# Tuning a nanobody against a BolA-like protein

The target is a eukaryotic BolA-like protein. Its binding site runs along a helix, through a short loop and onto a strand, offering a hydrophobic patch with charged side chains around it.

Target sequence: MATETISAAQPVEHAIKAKLTALLMPSELTITNDSWQHRHHAPMRAQGGGSGETHFTVKVISEAFHGKSSMQRHRMIYAALSDEFQNGLHALSLHTKTPQESQKASDAQSS

Starting nanobody: ELQLVESGGGLVQAGGSLTVSCAASGFTFSNSVSGWSRQAPGKERELVAAISSGGSTYYADTVKGRFTISRDNAKNTLYLQMNSLKPEDTAMYYCAKARPSGSPYRRYWGQGTQVTVSG

The two are predicted to dock like this:
């Protein structure tokens, strides 16, 4: 019955949301827990004592990325989440854009 | 229902100072991150400053040392004190608030207040 812990107590997802919001004030922030894609491998939940928070995809659109390379953007995000990487976060897939880059990527399908 | 209303913009000479403010109605600032963005004509919107619910602040490098963000939770008002203004600071300044946890992420906008620095 306390198995609702993933939805009610998601400390890693909560930390990602809080830290990236404070760092970036994004116009869009989408965090997807991808740990489900590893359910068919050695049980990560059993190894972590019930945590299902090891793999995330983060889509973040922010004006704070203006003038920064993708490497600079990823570095600032990884640095902000260093505690989470020390405490069970294993992998983070980042999609980082400014609002204008998000629009240009959509428009650049053809000339 | 949340509303954010910026005020205090205007024309100021280079080297001058100006304070813009943002009044919020419809909810309190607790558990919110608040901030200021600006947009000059033909340029991308830039995050200028932010303050967390716990009071930690962020500043863009272009304004660090000249701008100060502050918040009055009792009045539900966010401020940006802008000193040593430069023509490059000319922009529409937008107030924003965001709730990072417990719900889908949502950022709320004001209508903006124009700051024009002549010089």
């Amino acid at each position: 019955m306390a198995t609702e812990t993933i939805s009610a107590a998601q400390p890693v997802e909560h930390a990602i949301k809080a830290k990236l919001t404070a760092l970036l004030m994004p116009s869009e922030l989408t965090i997807t827990n991808d740990s489900w894609q590893h359910r068919h491998h050695a049980p990560m939940r059993a190894q972590g004592g019930g945590s299902g928070e090891t793999h995330f995809t983060v889509k973040v659109i922010s004006e704070a990325f203006h003038g920064k390379s993708s490497m600079q953007r990823h570095r600032m995000i990884y640095a902000a989440l260093s505690d989470e990487f020390q405490n069970g976060l294993h992998a983070l897939s980042l999609h980082t854009k400014t609002p204008q880059e998000s629009q240009k990527a959509s428009d650049a399908q053809s000339s | 229902e949340l509303q954010l209303v910026e005020s205090g913009g205007g024309l100021v000479q280079a080297g001058g100072s100006l304070t813009v403010s943002c009044a919020a109605s419809g909810f309190t600032f607790s558990n919110s991150v608040s901030g200021w963005s600006r947009q000059a004509p033909g340029k991308e919107r830039e995050l200028v400053a932010a303050i967390s619910s716990g009071g930690s602040t962020y500043y863009a490098d272009t304004v660090k040392g000249r701008f100060t963000i502050s918040r009055d939770n009792a009045k539900n008002t966010l401020y940006l004190q802008m000193n040593s203004l430069k023509p490059e600071d000319t922009a529409m300044y937008y107030c924003a608030k965001a709730r990072p946890s417990g719900s889908p992420y949502r950022r709320y906008w004001g209508q903006g207040t124009q700051v024009t620095v002549s010089g």

Every structure and every change in binding here comes from a computer prediction, and none has been measured at the bench. Residues are numbered sequentially along each chain, without an antibody numbering scheme.

At the start, the binder's V33, L47, A50 and A98 gather around the target's M25. In CDR3, the binder's third variable loop, P100 rests on the target helix and Y105 touches target T21, P26 and L29. Binder R107 hydrogen-bonds to the backbone of target M25 and P26 and forms a salt bridge with E63.

## 1. Positions 34, 104 and 107

What happens if the binder takes S to T at position 34, P to L at position 104 and R to A at position 107? The mutant ranks worse, and the starting design remains the running best.

S34 only grazes target M25, and P104 has no stable partner. Alanine cannot reproduce R107's salt bridge to target E63, which makes that mutation the likeliest culprit. However, the mutant has no reliable pose, and the three effects cannot be separated.

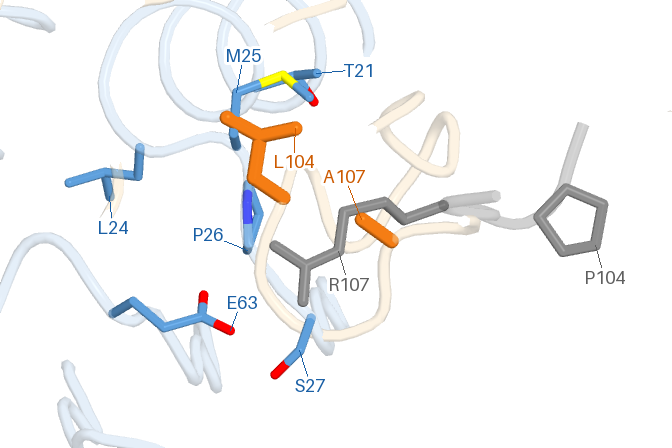
R to A at position 107 and P to L at position 104, overlaid on the earlier pose near target M25, P26 and E63, with old side chains gray, new ones orange and target residues blue. In every panel, a dashed line is a polar contact in that particular model; the text goes by what most predictions agree on, which may be fewer bonds.

## 2. Positions 33 and 101

How does the binder fare with V to E at position 33 and S to D at position 101? The predicted effect is negative, and both are dropped.

V33 in CDR1 lies against target T21, A22 and M25, while S101 skims H14 and K17. The mutant cannot be placed with confidence. Burying a charge on valine's largely nonpolar patch is a plausible cost, though the aspartate may contribute.

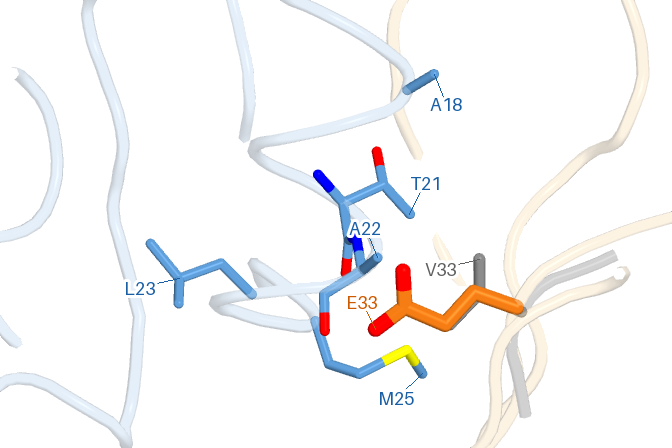
V to E at position 33, overlaid on the earlier pose beside target T21, A22 and M25.

## 3. Position 35

What about G to R at position 35, in CDR1? It brings a predicted loss, so glycine stays.

G35 sits just within reach of target M25. No dependable pose emerges with arginine, perhaps because a long, charged side chain does not fit beside that methionine.

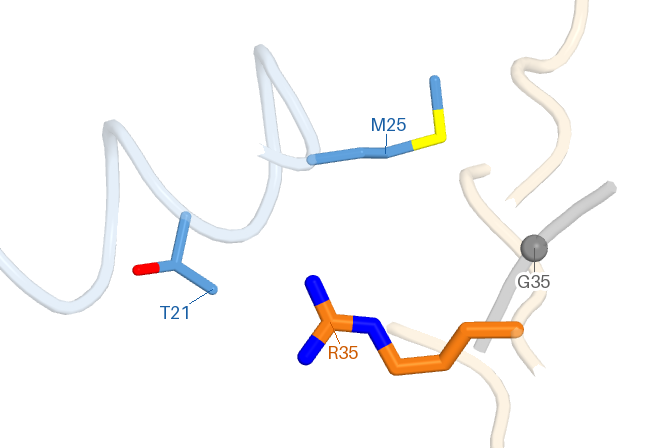
G to R at position 35, with target T21 and M25.

## 4. Position 100

What does P to Y at position 100 do? This mutant ranks better and becomes the running best.

Proline touches K17, A18 and T21 on the target helix. Tyrosine keeps those partners and reaches H14 as well. Its broad ring probably helps by covering more of the helix face.

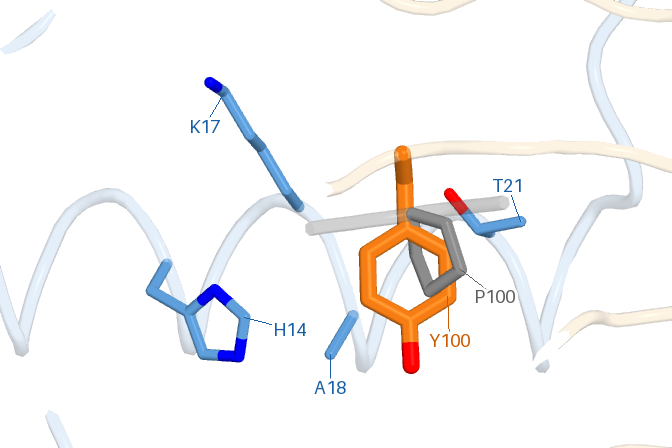
P to Y at position 100, with target H14, K17, A18 and T21.

## 5. Position 58

How does Y to N at position 58, in CDR2, turn out? The result is a predicted gain, and asparagine is carried forward.

Tyrosine leans on target A22 and L23. Asparagine still touches L23 and adds a hydrogen bond to its backbone, while binder E44 stops packing against target H66. A small amide may suit this exposed backbone better than a ring does.

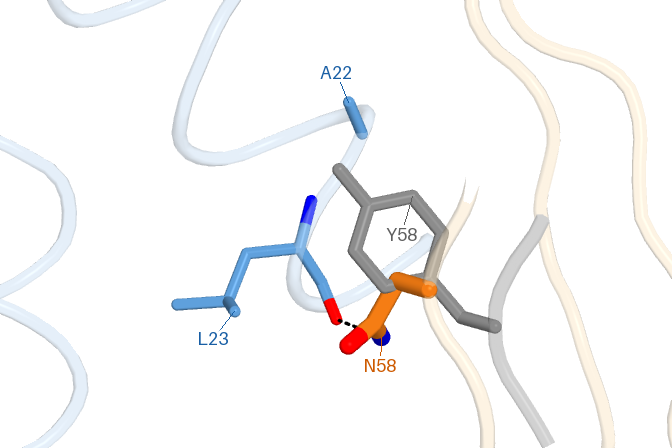
Y to N at position 58, with target A22 and L23.

## 6. Positions 32, 52 and 104

What follows from S to D at position 32, S to T at position 52 and P to T at position 104? Their joint predicted effect is positive, and all three enter the running best.

Positions 32 and 104 have no settled target contact before or after. Position 52 goes from grazing target A22 to grazing A18 too. Nearby, binder A50 trades target M25 for A22, binder N58 gains a hydrogen bond to the A22 backbone, and binder V33 leaves M25. The fit may improve through this rearrangement, but no single mutation can take the credit.

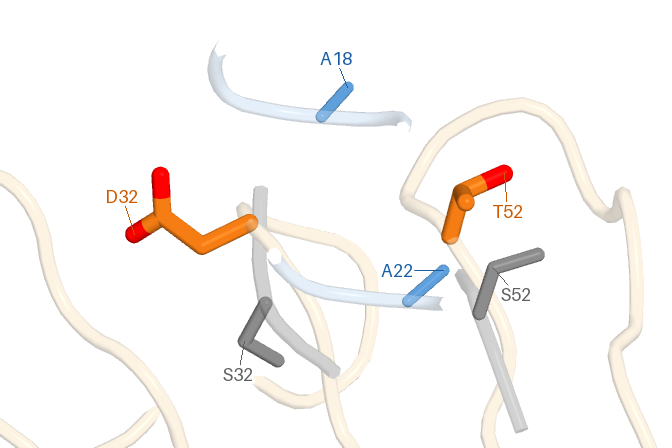
S to T at position 52 and S to D at position 32, with target A18 and A22.

## 7. Positions 33 and 98

What if V to T at position 33 comes with A to M at position 98? The pair ranks better, and both are kept.

Valine touches target A18, T21 and A22, whereas the similarly sized threonine concentrates on T21 and hydrogen-bonds to it. Alanine hardly reaches target T21 and M25, but methionine settles against both and against P26.

Elsewhere, binder T52 meets target A18, and binder T104 touches E28 and hydrogen-bonds to T30. Binder Y100 gives up its contact with target K17 and its hydrogen bond to T21. Fuller packing and new polar bonds could each explain the predicted gain.

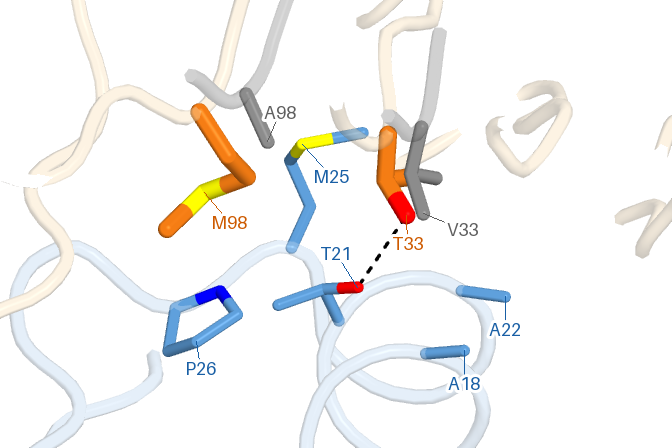
V to T at position 33 and A to M at position 98, with target T21, M25 and P26.

## 8. Position 34

What does S to T at position 34 do alone? The ranking hardly moves, so serine stays.

Either residue only brushes target M25. This suggests that threonine is not the trouble in the first mutant, although the surrounding design has since changed.

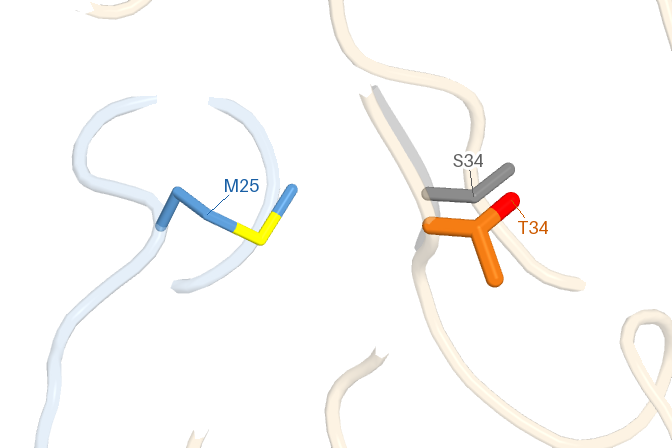
S to T at position 34, with target M25.

## 9. Position 34

And S to M at position 34? The predicted effect is neutral, leaving the running best unchanged.

Even this longer side chain scarcely reaches target M25, so it probably points away from the interface. Binder T33 gains contact with target A22 but loses its hydrogen bond to T21, and binder T52 leaves A18.

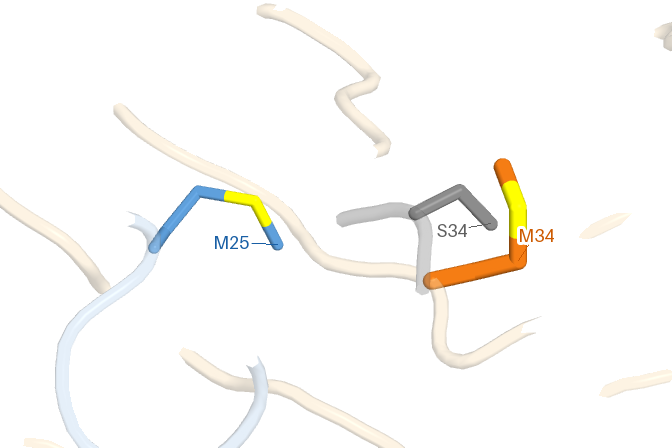
S to M at position 34, with target M25.

## 10. Positions 29, 58 and 107

How do F to S at position 29, N to Y at position 58 and R to A at position 107 fare together? The mutant ranks far worse and is discarded.

Position 29 has no regular target partner in either form. The pose shifts, and Y58 lies against target A15 and K19, without asparagine's bond to A22. A107 makes a backbone hydrogen bond with target P26 but lacks arginine's packing and its salt bridge to E63. These losses probably matter, and removing F29 could also disturb the shape of CDR1.

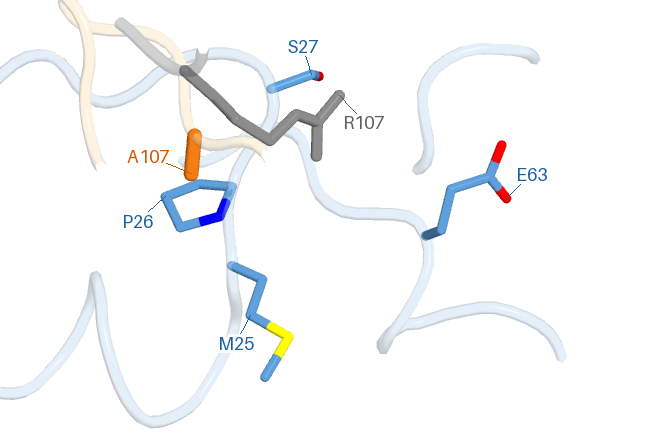
R to A at position 107, with target M25, P26, S27 and E63.

## 11. Position 52

What comes of T to V at position 52? It ranks about the same, and threonine remains.

Both branched side chains rest on target A18, so the hydroxyl group appears to matter little.

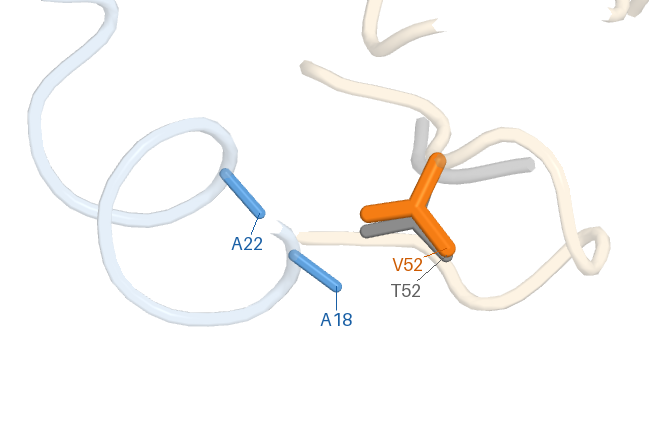
T to V at position 52, with target A18 and A22.

## 12. Position 107

What is the effect of R to D at position 107? The predicted loss is large, so arginine stays.

Arginine lies along target M25, P26 and S27, hydrogen-bonds to the backbone there and pairs with E63. Aspartate merely touches S27. Binder A96 also loses target M25, and binder E44 ends up near the like-charged target E63. With only one mutation involved, the loss traces to position 107, where length and positive charge both seem valuable.

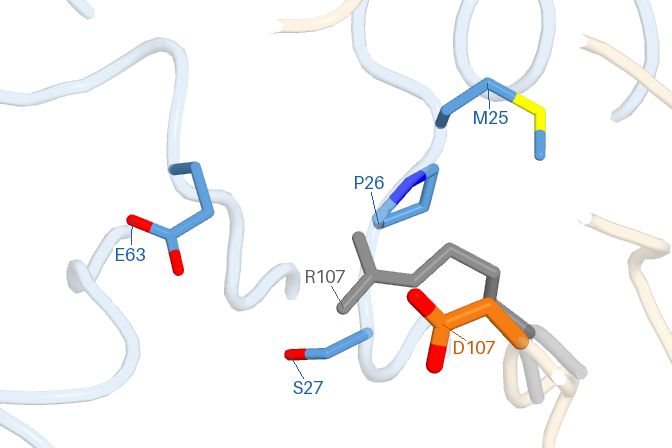
R to D at position 107, with target M25, P26, S27 and E63.

## 13. Positions 104 and 107

How about T to D at position 104 with R to H at position 107? The predicted effect is strongly negative, and neither is kept.

D104 loses threonine's contacts with target E28 and T30, possibly repelled by E28. H107 touches target P26 and S27 and bonds to the P26 backbone, but misses M25 and E63. Shorter and mostly uncharged, histidine looks like a poor substitute for arginine, though both mutations may share the blame.

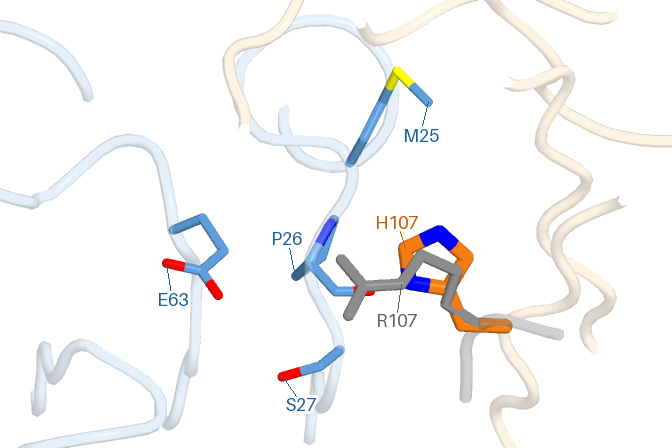
R to H at position 107, with target M25, P26, S27 and E63.

## 14. Position 105

Where does Y to Q at position 105 leave the design? It ranks roughly level with the running best, which keeps tyrosine.

Glutamine loses the ring's packing against target L29 but retains the K17 contact and the backbone hydrogen bond with L29. That bond needs no particular side chain, which may explain the tolerance. Binder Y100 also regains contact with target K17.

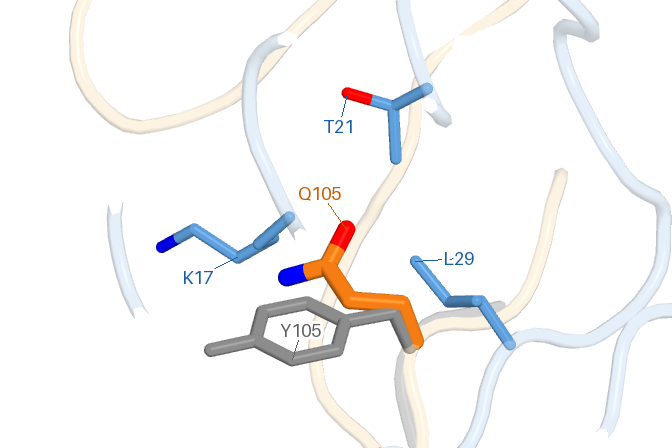
Y to Q at position 105, with target K17, T21 and L29.

## 15. Position 104

What happens with T to N at position 104? There is no clear predicted change, and threonine stays.

Asparagine touches target T30, without threonine's hydrogen bond to it or its contact with E28. Those interactions therefore seem dispensable, at least when the replacement is neutral.

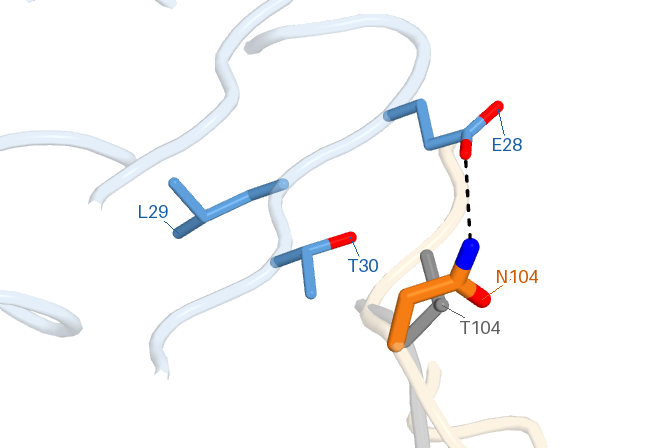
T to N at position 104, with target E28, L29 and T30.

## 16. Position 96

How does the design respond to A to P at position 96? It ranks far worse, and the mutation is dropped.

A96 sits at the base of CDR3, against target M25. The mutant has no trustworthy pose to inspect. Proline restricts the backbone and removes its amide hydrogen, so it may distort the start of the loop.

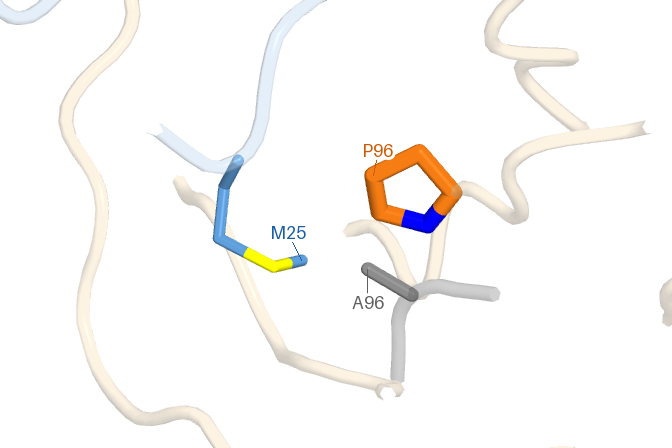
A to P at position 96, with target M25.

## 17. Position 105

What does Y to D at position 105 bring? The ranking is essentially unchanged, and tyrosine remains.

Aspartate replaces packing against target K17 and L29 with a salt bridge to K17. As with glutamine, the backbone bond to L29 survives, which supports the idea that the main chain matters most here.

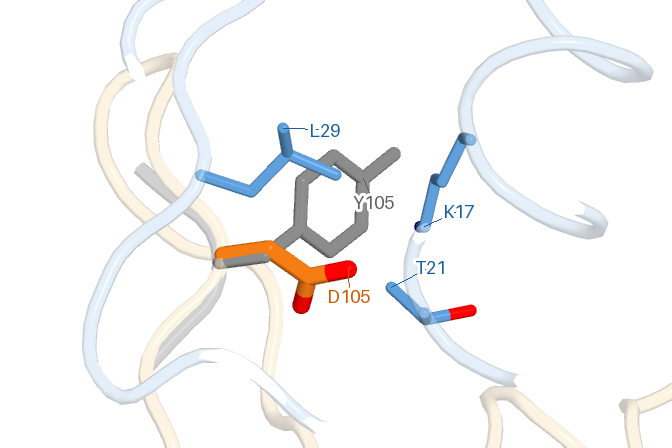
Y to D at position 105, with target K17, T21 and L29.

## 18. Position 96

What about A to F at position 96? The outcome is a large predicted loss, so alanine stays.

Alanine's methyl group already meets target M25, and with phenylalanine the binder cannot be reliably positioned. The ring probably has no room. Together with the proline result, this points to a need for a small residue with an ordinary backbone.

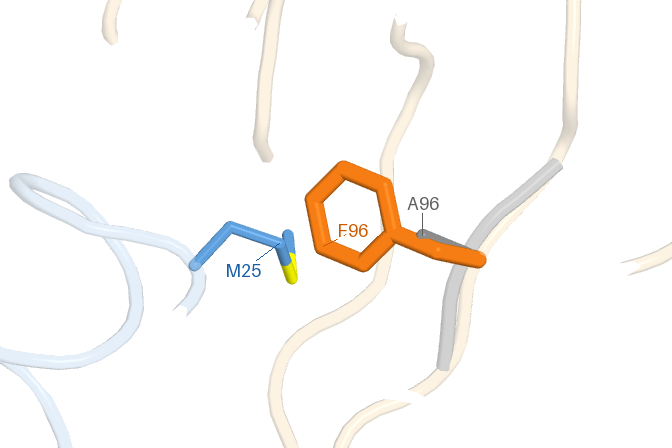
A to F at position 96, overlaid on the earlier pose beside target M25.

## 19. Position 53

How does S to T at position 53, in CDR2, fare? The predicted effect is negligible, and serine is retained.

Both residues only skim target H14, at the edge of the site. Binder D32 gains contact with target K17, without an evident benefit.

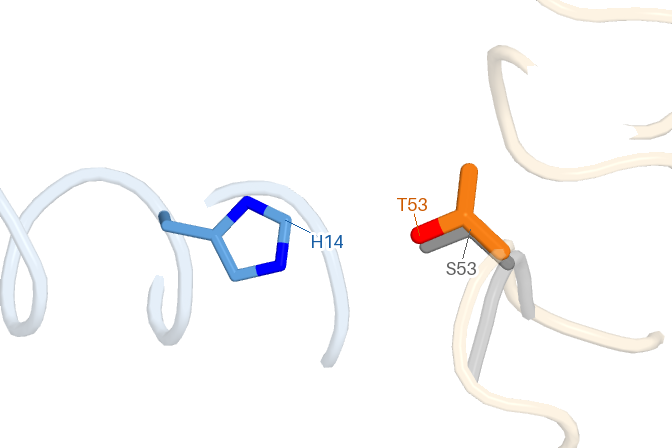
S to T at position 53, with target H14.

## The resulting design

The best design overall is mutant 7, which ranks far better than the start. Its new residues are D32, T33, T52, N58, M98, Y100 and T104.

Final sequence: ELQLVESGGGLVQAGGSLTVSCAASGFTFSNDTSGWSRQAPGKERELVAAITSGGSTNYADTVKGRFTISRDNAKNTLYLQMNSLKPEDTAMYYCAKMRYSGSTYRRYWGQGTQVTVSG

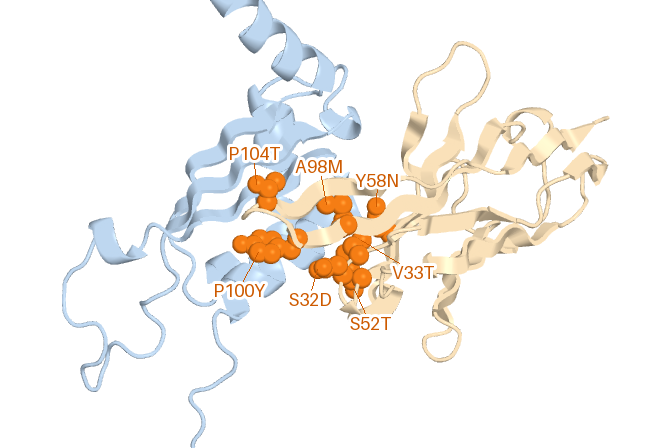
The final complex, with the target pale blue, the binder pale orange and side chains that differ from the start as orange spheres.

Its interface is predicted with confidence and includes salt bridges from binder D32 to target K17 and from binder R106 to target E28. Y100, despite its earlier predicted gain, is no longer among the main contacts.

## What this target wants from a binder

The predictions favor arginine at binder position 107, where it follows the target's loop and reaches E63. They also favor a nonpolar surround for target M25, built from binder L47, a small A96 and M98.

Along the helix, compact binder residues do well: T33 bonds to target T21, N58 bonds to the A22 backbone, and threonine or valine at 52 covers A18. The support for T33 and M98 applies to them as a pair. Tyrosine is preferred to proline at 100. Along the strand, binder position 105 pairs its backbone with target L29 and accepts varied side chains.

In the binder, the predictions argue against replacing R107, putting proline or a bulky ring at 96, or placing arginine at 35. Acidic residues at 33, 101 and 104 are also suspect, though they appear only in combined mutants.